Researcher: The target is a CRAL-TRIO domain-containing protein from Brugia.

Target sequence: MQQSDRYLIESSVIALPGCRDRSGSPLLFINCVDNVSKPGMKTTNAPSYEELVSVISYLSQIPGENVCKLGFTVVIDGRKATIKHMRSALRACQQALYRRIRFIFVIQPEKFLDQQKLNFELIKEAYQFKCTLISLNKLLRFVDAMQLPDTLGGTLHYDPYLWILLRQVFFVKHKLC

Starting minibinder sequence: MTLERAKELISFATYNINDAEYVINNVDEDDDDAEEKIEEFQEVYDFAKEALRYAIKLYKKLQ

Predicted complex (target, then binder):
């Protein structure tokens, strides 16, 4: 796990809590943000395309082989994202998960204008995966509330620092076997 | 980029132009939000007109 992977997980830019959608596909959550505070830096920047590809690739190798053949369901919170950062996130998903994407749900911005700008972007970019804008209420049709973080209207308790700690313990256990 | 994709962009933009015109012309003037709604959908109209110009240019280039 690279240094950039750790800070993106700790800042909740990306999460693989171990949840599944109603079809049984593993859920990957991305918070598409314009700025992330990096350790030891006073300025903030959006995650780079390369940083996103790295952390998505790392996380994508964790689910078992039987789960991976179903493809990932990705939920991207794009409510406050610029078109530039949304494009970067979607391109990173396409690169890192290639053909292992069952569906990407983009949580739609509240303003109708911003929704239409995103829809235009999705048509123009013609991604190789199924992707749609969705409201939080309609997302519940595909993902049980107990599988969603509270920021997405669910009841899932998720602590990124605990997740990293447990991941390190699991990795050490495998090395000793 | 394909000609079919350019046609989809034209259709999307045209729909939004027509929808925005309809909303603006049918807003309930007694609604407290009437002026805000008109301004919002004027912005949608303006975006969709620019999107249509882009999509038509792309369509002609690909033809």
């Amino acid at each position: 796990m690279q240094q950039s992977d750790r800070y993106l997980i700790e800042s909740s830019v990306i999460a693989l809590p171990g949840c599944r959608d109603r079809s049984g596909s593993p859920l990957l959550f991305i918070n598409c943000v314009d700025n992330v505070s990096k350790p030891g830096m006073k300025t903030t920047n959006a995650p780079s395309y390369e940083e996103l590809v790295s952390v998505i690739s790392y996380l994508s190798q964790i689910p078992g082989e039987n789960v991976c053949k179903l493809g990932f369901t990705v939920v991207i919170d794009g409510r406050k994202a610029t078109i530039k950062h949304m494009r970067s996130a979607l391109r990173a998903c396409q690169q890192a998960l290639y053909r292992r994407i069952r569906f990407i749900f983009v949580i739609q911005p509240e303003k109708f204008l911003d929704q239409q700008k995103l829809n235009f972007e999705l048509i123009k970019e013609a991604y190789q995966f199924k992707c749609t804008l969705i409201s939080l209420n309609k997302l519940l049709r595909f993902v049980d509330a107990m599988q969603l973080p509270d920021t997405l209207g669910g009841t899932l308790h998720y602590d990124p620092y605990l997740w990293i700690l447990l991941r390190q313990v699991f990795f050490v256990k495998h090395k000793l076997c | 980029m394909t000609l079919e994709r350019a046609k989809e962009l034209i259709s999307f933009a045209t729909y939004n132009i027509n929808d925005a015109e309809y909303v603006i012309n049918n807003v309930d003037e007694d609604d407290d939000d009437a002026e805000e709604k008109i301004e919002e959908f004027q912005e949608v109209y303006d975006f969709a007109k620019e999107a249509l110009r882009y999509a038509i240019k792309l369509y002609k280039k690909l033809q």

Every structure and binding effect here is computed, not measured.

The first round pairs E40M and E43A on binder helix 2. Glu40 only grazes target Phe112, while Glu43 rests against target Leu113. Say whether the pair raises predicted binding.

Modeller: It doesn't; it lowers it. Met40 settles against Phe112, but the short Ala43 hardly reaches Leu113. The contact gained may not repay the one weakened, though the two swaps can't be judged separately. The starting design remains the baseline.

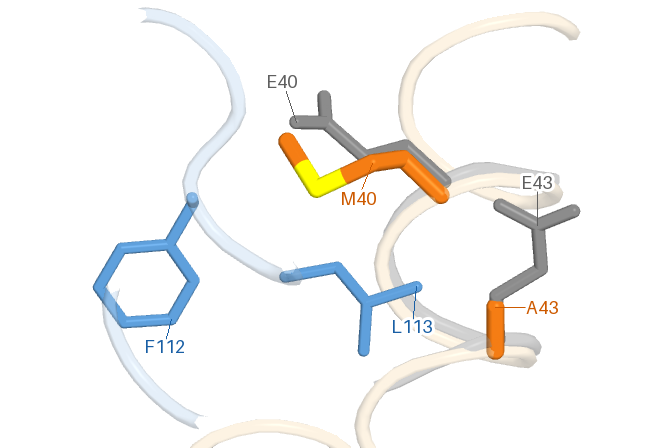
E40M and E43A beside target Phe112 and Leu113, with old side chains gray, new ones orange and target residues blue. Only one of the repeated predictions is pictured each time, with dashes for its possible hydrogen bonds; the text follows the consensus of the predictions, so the two can differ.

Researcher: On binder helix 1, Arg5 contacts target Ile123 and Ala126, and Glu8 also meets Ile123. Tell me if R5H with E8F compromises binding.

Modeller: Yes, predicted binding is badly compromised. His5 keeps Ala126 but loses Ile123, and Phe8 reaches only the partner glutamate already had. Two rigid rings may fit this end of the site less well than flexible, charged side chains.

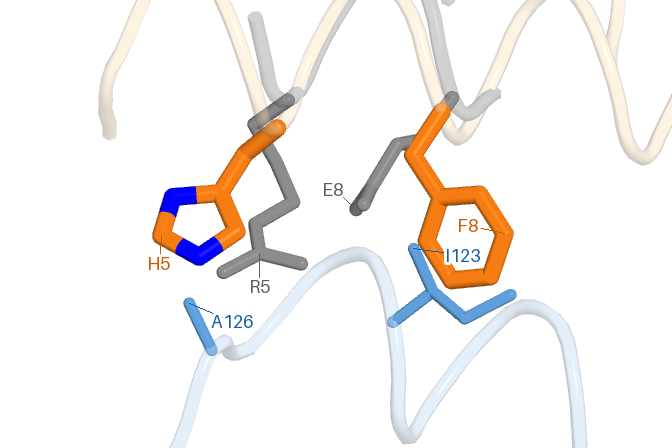
R5H and E8F with target Ile123 and Ala126.

Researcher: Binder Phe12, on helix 1, sits among target Gln116, Asn119, Phe120 and Ile123. Tyr54, on helix 2, lies against target Phe120 and Lys124. Tighter or looser binding after F12N with Y54L?

Modeller: Much looser, by prediction. The binder can't be placed reliably, so there are no new contacts to describe. I suspect small, polar asparagine cannot replace a ring spanning so much of the target helix, but Y54L may contribute.

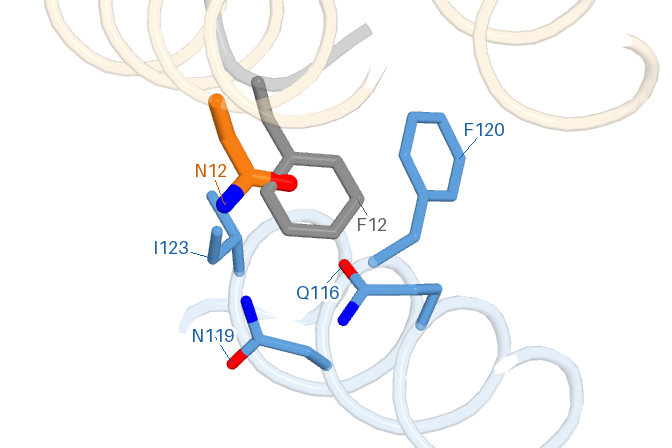
F12N with target Gln116, Asn119, Phe120 and Ile123.

Researcher: F12S replaces the same binder ring, and A51D changes a helix 2 alanine that touches target Phe120. What is the expected effect on binding?

Modeller: They are expected to diminish it greatly, and the bound arrangement is again uncertain. Serine offers little nonpolar surface, and aspartate would bring a charge up against Phe120. Either could spoil the fit.

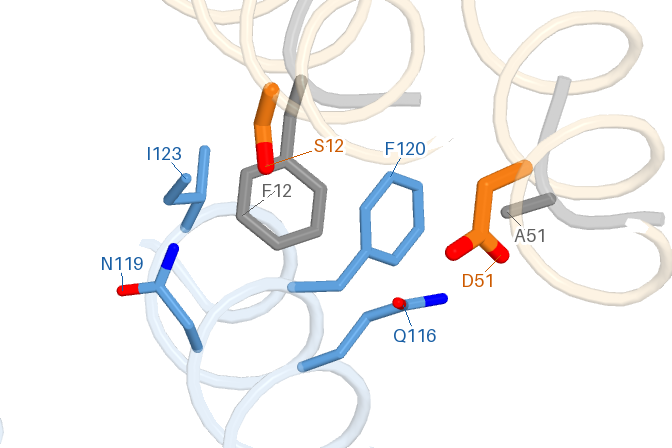
F12S and A51D with target Gln116, Asn119, Phe120 and Ile123.

Researcher: Leu9, on binder helix 1, meets target Phe120, Ile123 and Lys124, sharing the first two with binder Phe12. Tell me plainly whether L9M with F12Q helps or harms binding.

Modeller: It harms predicted binding severely, leaving no trustworthy model of the complex. Each of these rounds with a polar residue at binder position 12 ends that way. That points to the missing ring, although a second swap is always present.

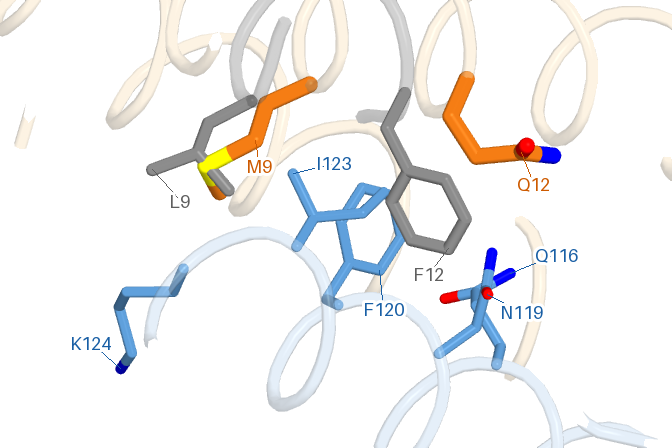
F12Q and L9M with target Gln116, Asn119, Phe120, Ile123 and Lys124.

Researcher: L9Y enlarges that same leucine. With it comes F47Y on binder helix 2, where Phe47 contacts target Leu113, Lys117 and Phe120. Say whether they raise binding.

Modeller: They don't; predicted binding is about flat, and the baseline stays. Tyr9 keeps leucine's partners, while Tyr47 loses Leu113. Binder Ala13 gains target Phe120 as binder Tyr54 loses it, and binder Phe12 and Asn16 stop packing against target Gln116. The interface seems to absorb the added bulk by rearranging, with no net benefit.

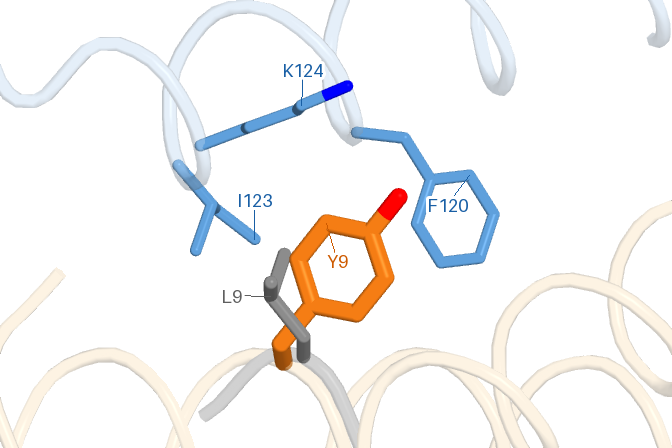
L9Y with target Phe120, Ile123 and Lys124.

Researcher: E40L comes alone, replacing the binder glutamate that skims target Phe112. Tell me if it compromises binding.

Modeller: Yes, modelled binding is compromised. Leu40 merely brushes target Leu113, and binder Asn16 loses its packing with target Gln116. Neither round with a hydrophobic residue at position 40 improves matters, so this peripheral spot may suit a side chain that is comfortable in water.

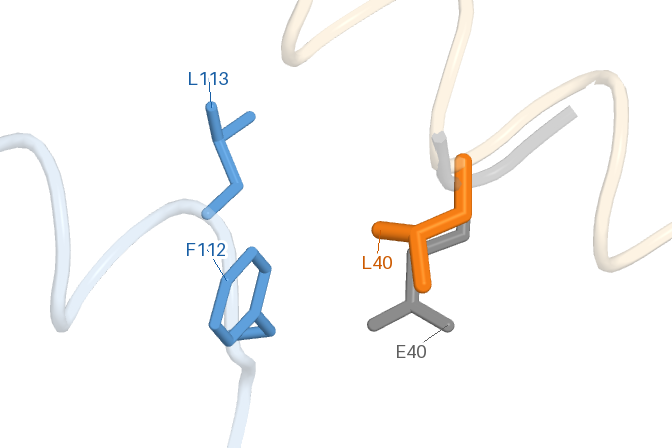
E40L with target Phe112 and Leu113.

Researcher: Asn16, on binder helix 1, lies against target Gln116 and hydrogen-bonds to it. Phe41, on helix 2, contacts target Phe112. Tighter or looser after N16Q with F41D?

Modeller: Looser, in the prediction. Gln16 still touches Gln116 but lacks the hydrogen bond, and Asp41 has no consistent partner. Trading contact between two aromatic rings for a charge is a plausible cost, but both swaps give something up.

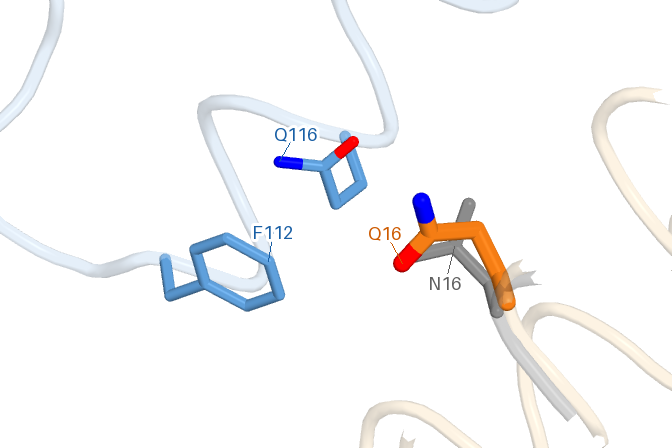
N16Q with target Phe112 and Gln116.

Researcher: This round combines R5H and E43L. Binder Arg5 touches target Ile123 and Ala126, and binder Glu43 touches target Leu113. In short, what effect on binding is expected?

Modeller: Binding is expected to diminish. His5 again keeps only Ala126, while Leu43 holds Leu113 without finding another partner. Histidine is common to two unfavorable rounds and may be a poor fit, but neither isolates it.

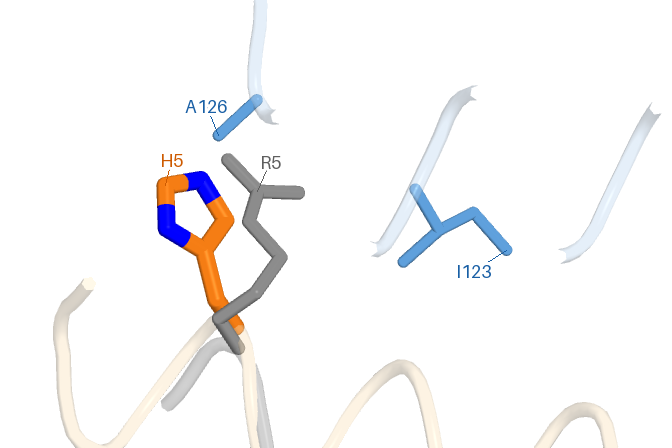
R5H with target Ile123 and Ala126.

Researcher: R5Q changes that same arginine, and N16L replaces the binder asparagine hydrogen-bonded to target Gln116. Tell me plainly whether they help or harm.

Modeller: They help predicted binding, and both enter the baseline. Leu16 cannot make that hydrogen bond, but it stays against Gln116 and also reaches target Phe112. Gln5, like histidine, retains only target Ala126. I infer that leucine's nonpolar contact with Phe112 outweighs the lost bond, though the credit belongs to the pair.

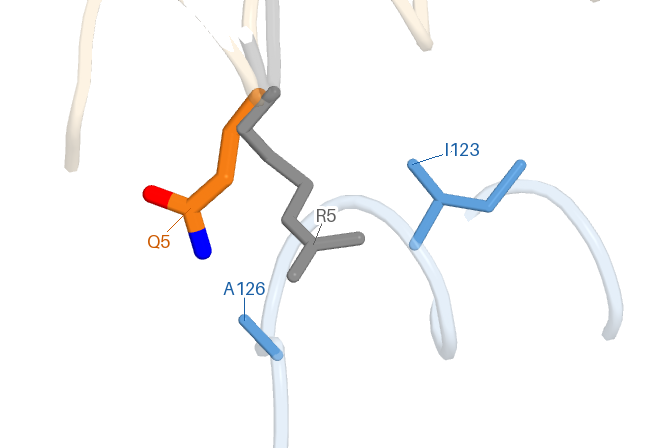
R5Q with target Ile123 and Ala126.

Researcher: On that new baseline, binder Glu8 still leans on target Ile123. Say whether E8M raises binding.

Modeller: It doesn't; computed binding is essentially level, so Glu8 stays. Met8 touches the same isoleucine. Glutamate's carbon stem probably supplies what this contact needs already, and its charge seems dispensable.

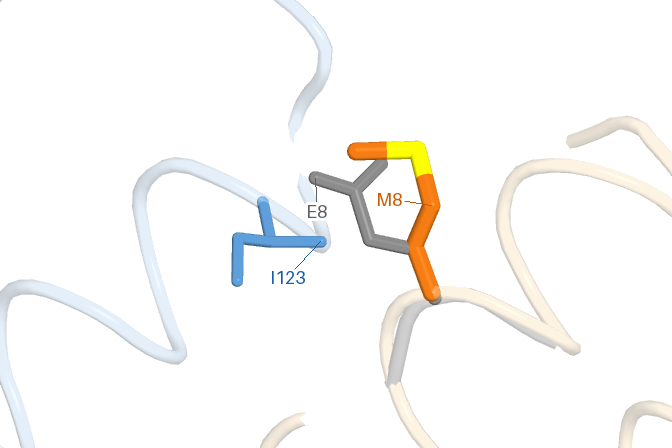
E8M with target Ile123.

Researcher: Met1, in the binder's opening loop, contacts target Lys124, and binder Glu43 now only grazes target Leu113. Tell me if M1F with E43S compromises binding.

Modeller: Yes, it is predicted to. Phe1 keeps Lys124, Ser43 remains marginal, and binder Gln5 even gains a hydrogen bond to the Lys124 backbone. These contacts don't explain the decline.

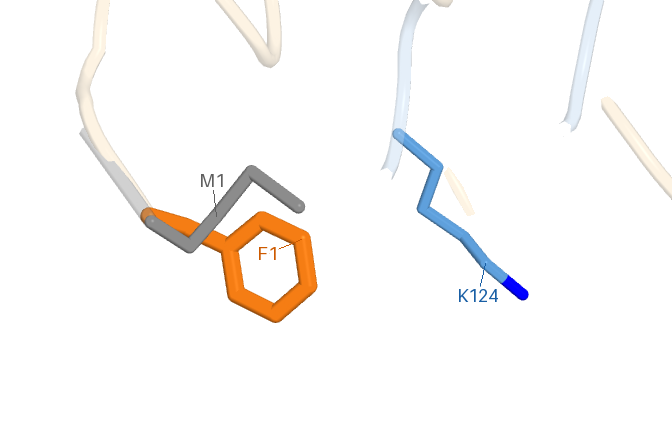
M1F with target Lys124.

Researcher: Val44, on binder helix 2, nestles against target Phe112 and Leu113. Tighter or looser after V44S?

Modeller: Far looser, as modelled. Ser44 scarcely reaches either residue, and binder Leu16 loses Phe112 too. This swap stands alone, so the effect traces to position 44. A small hydroxyl side chain probably leaves a gap in the hydrophobic cluster where both binder helices meet the target.

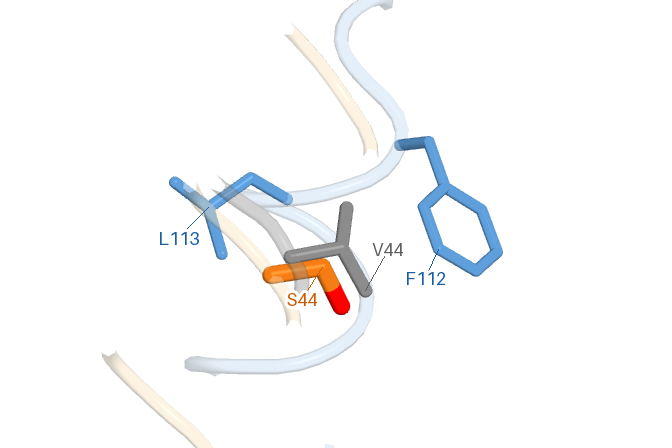
V44S with target Phe112 and Leu113.

Researcher: Binder Phe12 spans target Gln116, Asn119, Phe120 and Ile123, while binder Leu16 covers target Phe112 and Gln116. What is the expected effect of F12Y with L16D?

Modeller: A large drop in binding is expected, with no dependable placement of the binder. Aspartate would put a charge beside Phe112, and tyrosine's hydroxyl may be hard to bury. Either could be responsible, so this doesn't show whether tyrosine alone is tolerated.

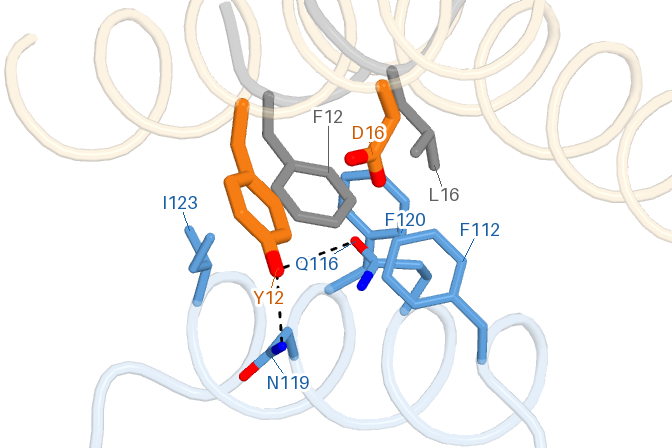
F12Y and L16D with target Phe112, Gln116, Asn119, Phe120 and Ile123.

Researcher: V44I adds one carbon to the binder valine that contacts target Phe112 and Leu113. Tell me plainly whether it helps or harms.

Modeller: It harms predicted binding, though less than serine does. Ile44 keeps both partners, so the contacts alone give no reason. Taken with V44S, this suggests a snug space that needs a nonpolar side chain of valine's size.

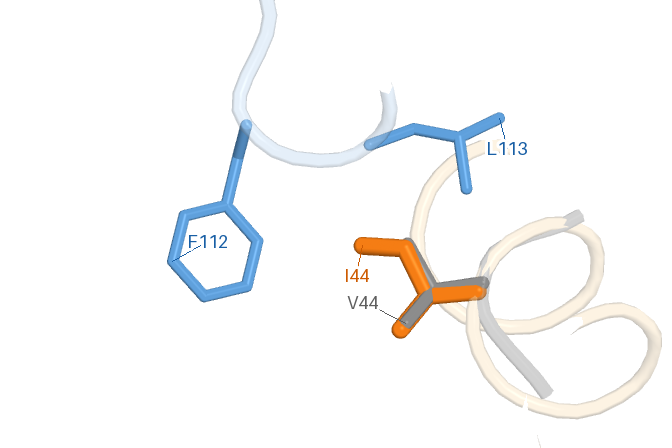
V44I with target Phe112 and Leu113.

Researcher: In this baseline, binder Phe47 touches target Leu113, Gln116, Lys117 and Phe120, and binder Tyr54 touches target Phe120 and Lys124. Say whether F47Y with Y54L raises binding.

Modeller: It doesn't; predicted binding hardly moves, and neither swap is kept. Tyr47 retains only Leu113 and Lys117, and Leu54 only Phe120, so fewer partners need not mean a poorer design. The tolerance of Y54L here also suggests that F12N is the main problem in their earlier pairing.

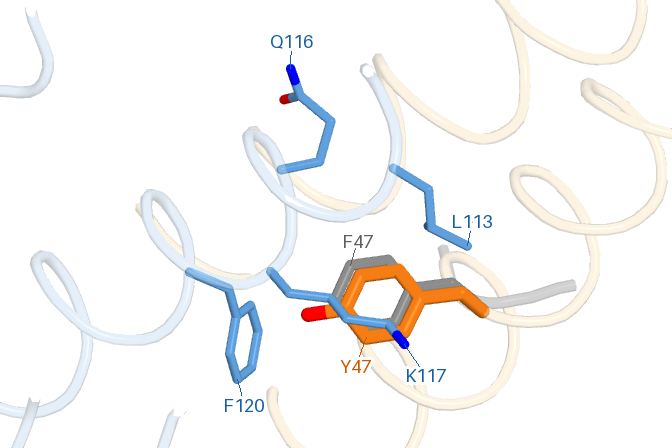
F47Y with target Leu113, Gln116, Lys117 and Phe120.

Researcher: F47W puts a larger ring system where binder Phe47 meets those same target residues. Tell me if it compromises binding.

Modeller: It doesn't; it strengthens predicted binding, and Trp47 joins the baseline. It keeps target Leu113, Gln116, Lys117 and Phe120. With the partners unchanged, the likely gain is fuller coverage: the broad indole can lie across both nonpolar side chains and the carbon stems of glutamine and lysine.

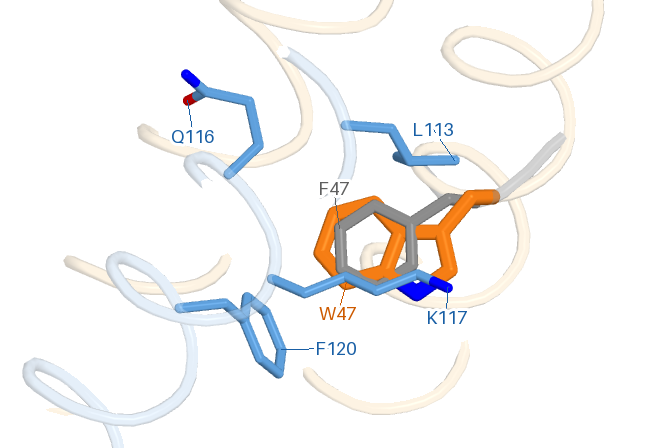
F47W with target Leu113, Gln116, Lys117 and Phe120.

Researcher: Binder Leu9 rests on target Phe120, Ile123 and Lys124. Tighter or looser after L9V?

Modeller: Looser, by prediction. Val9 keeps those partners, but binder Glu8 loses target Ile123 and binder Trp47 loses target Gln116. Valine is shorter and less suited to helices, so it may shift how the binder sits.

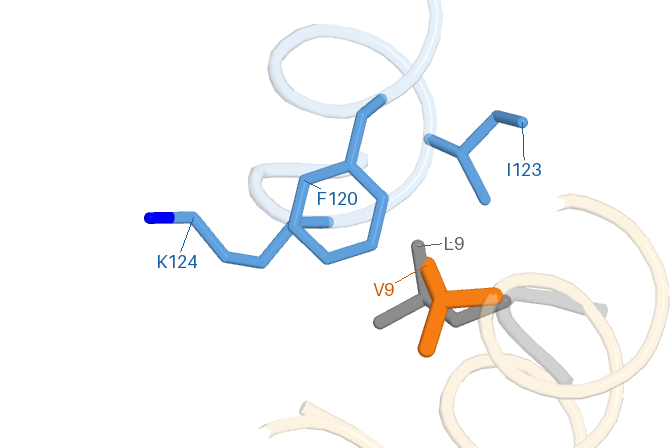
L9V with target Phe120, Ile123 and Lys124.

Researcher: Binder Phe41 contacts target Phe112, and binder Trp47 covers target Leu113, Gln116, Lys117 and Phe120. Briefly, what is the expected effect of F41M with W47Y?

Modeller: They are expected to weaken binding. Met41 keeps Phe112, but Tyr47 loses Gln116 and Phe120. Tyrosine covers only part of this patch every time it appears at position 47, so giving up tryptophan is a likely cost. Methionine's share is unresolved.

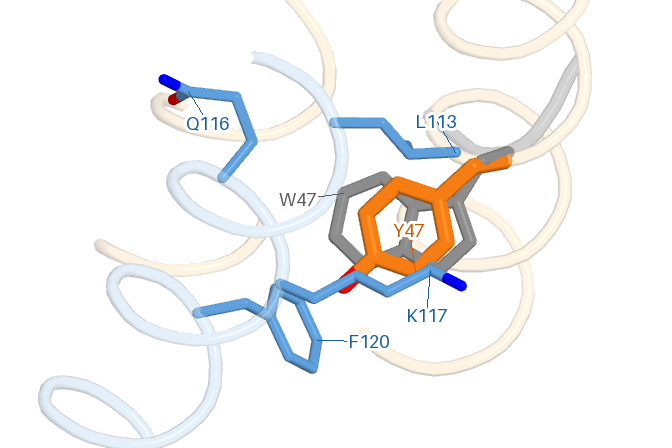
W47Y with target Leu113, Gln116, Lys117 and Phe120.

Researcher: Which design is best overall?

Modeller: The baseline carrying R5Q, N16L and F47W. It is predicted to bind far better than the starting design, and its interface is modelled with confidence.

Final sequence: MTLEQAKELISFATYLINDAEYVINNVDEDDDDAEEKIEEFQEVYDWAKEALRYAIKLYKKLQ

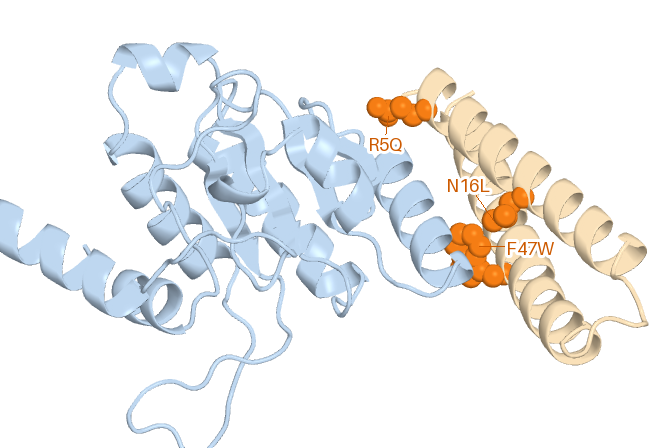
The final complex, with the target pale blue, the binder pale orange and the side chains changed by R5Q, N16L and F47W as orange spheres.

Researcher: What does this target want from a binder?

Modeller: The predictions favor two helices laying well-fitted nonpolar side chains over target Phe112, Leu113, Phe120 and Ile123. On binder helix 1, that means phenylalanine at 12, leucine over valine at 9, and leucine at 16, whose gain comes together with glutamine at 5. On helix 2, the clearest preferences are valine at 44 and tryptophan at 47. Binder Phe41, Ala51 and Tyr54 complete the surface, though none is varied alone, and position 54 appears to accept leucine.

The predictions disfavor small polar residues at binder positions 12 and 44, and even slightly more bulk at 44. Paired swaps also caution against aspartate at 16, 41 or 51, and histidine at 5. Extra hydrophobicity at the edges, at positions 1, 8, 40 and 43, brings no predicted gain in these rounds. What the predictions favor is close, nonpolar coverage of the target helix from Phe112 to Ile123.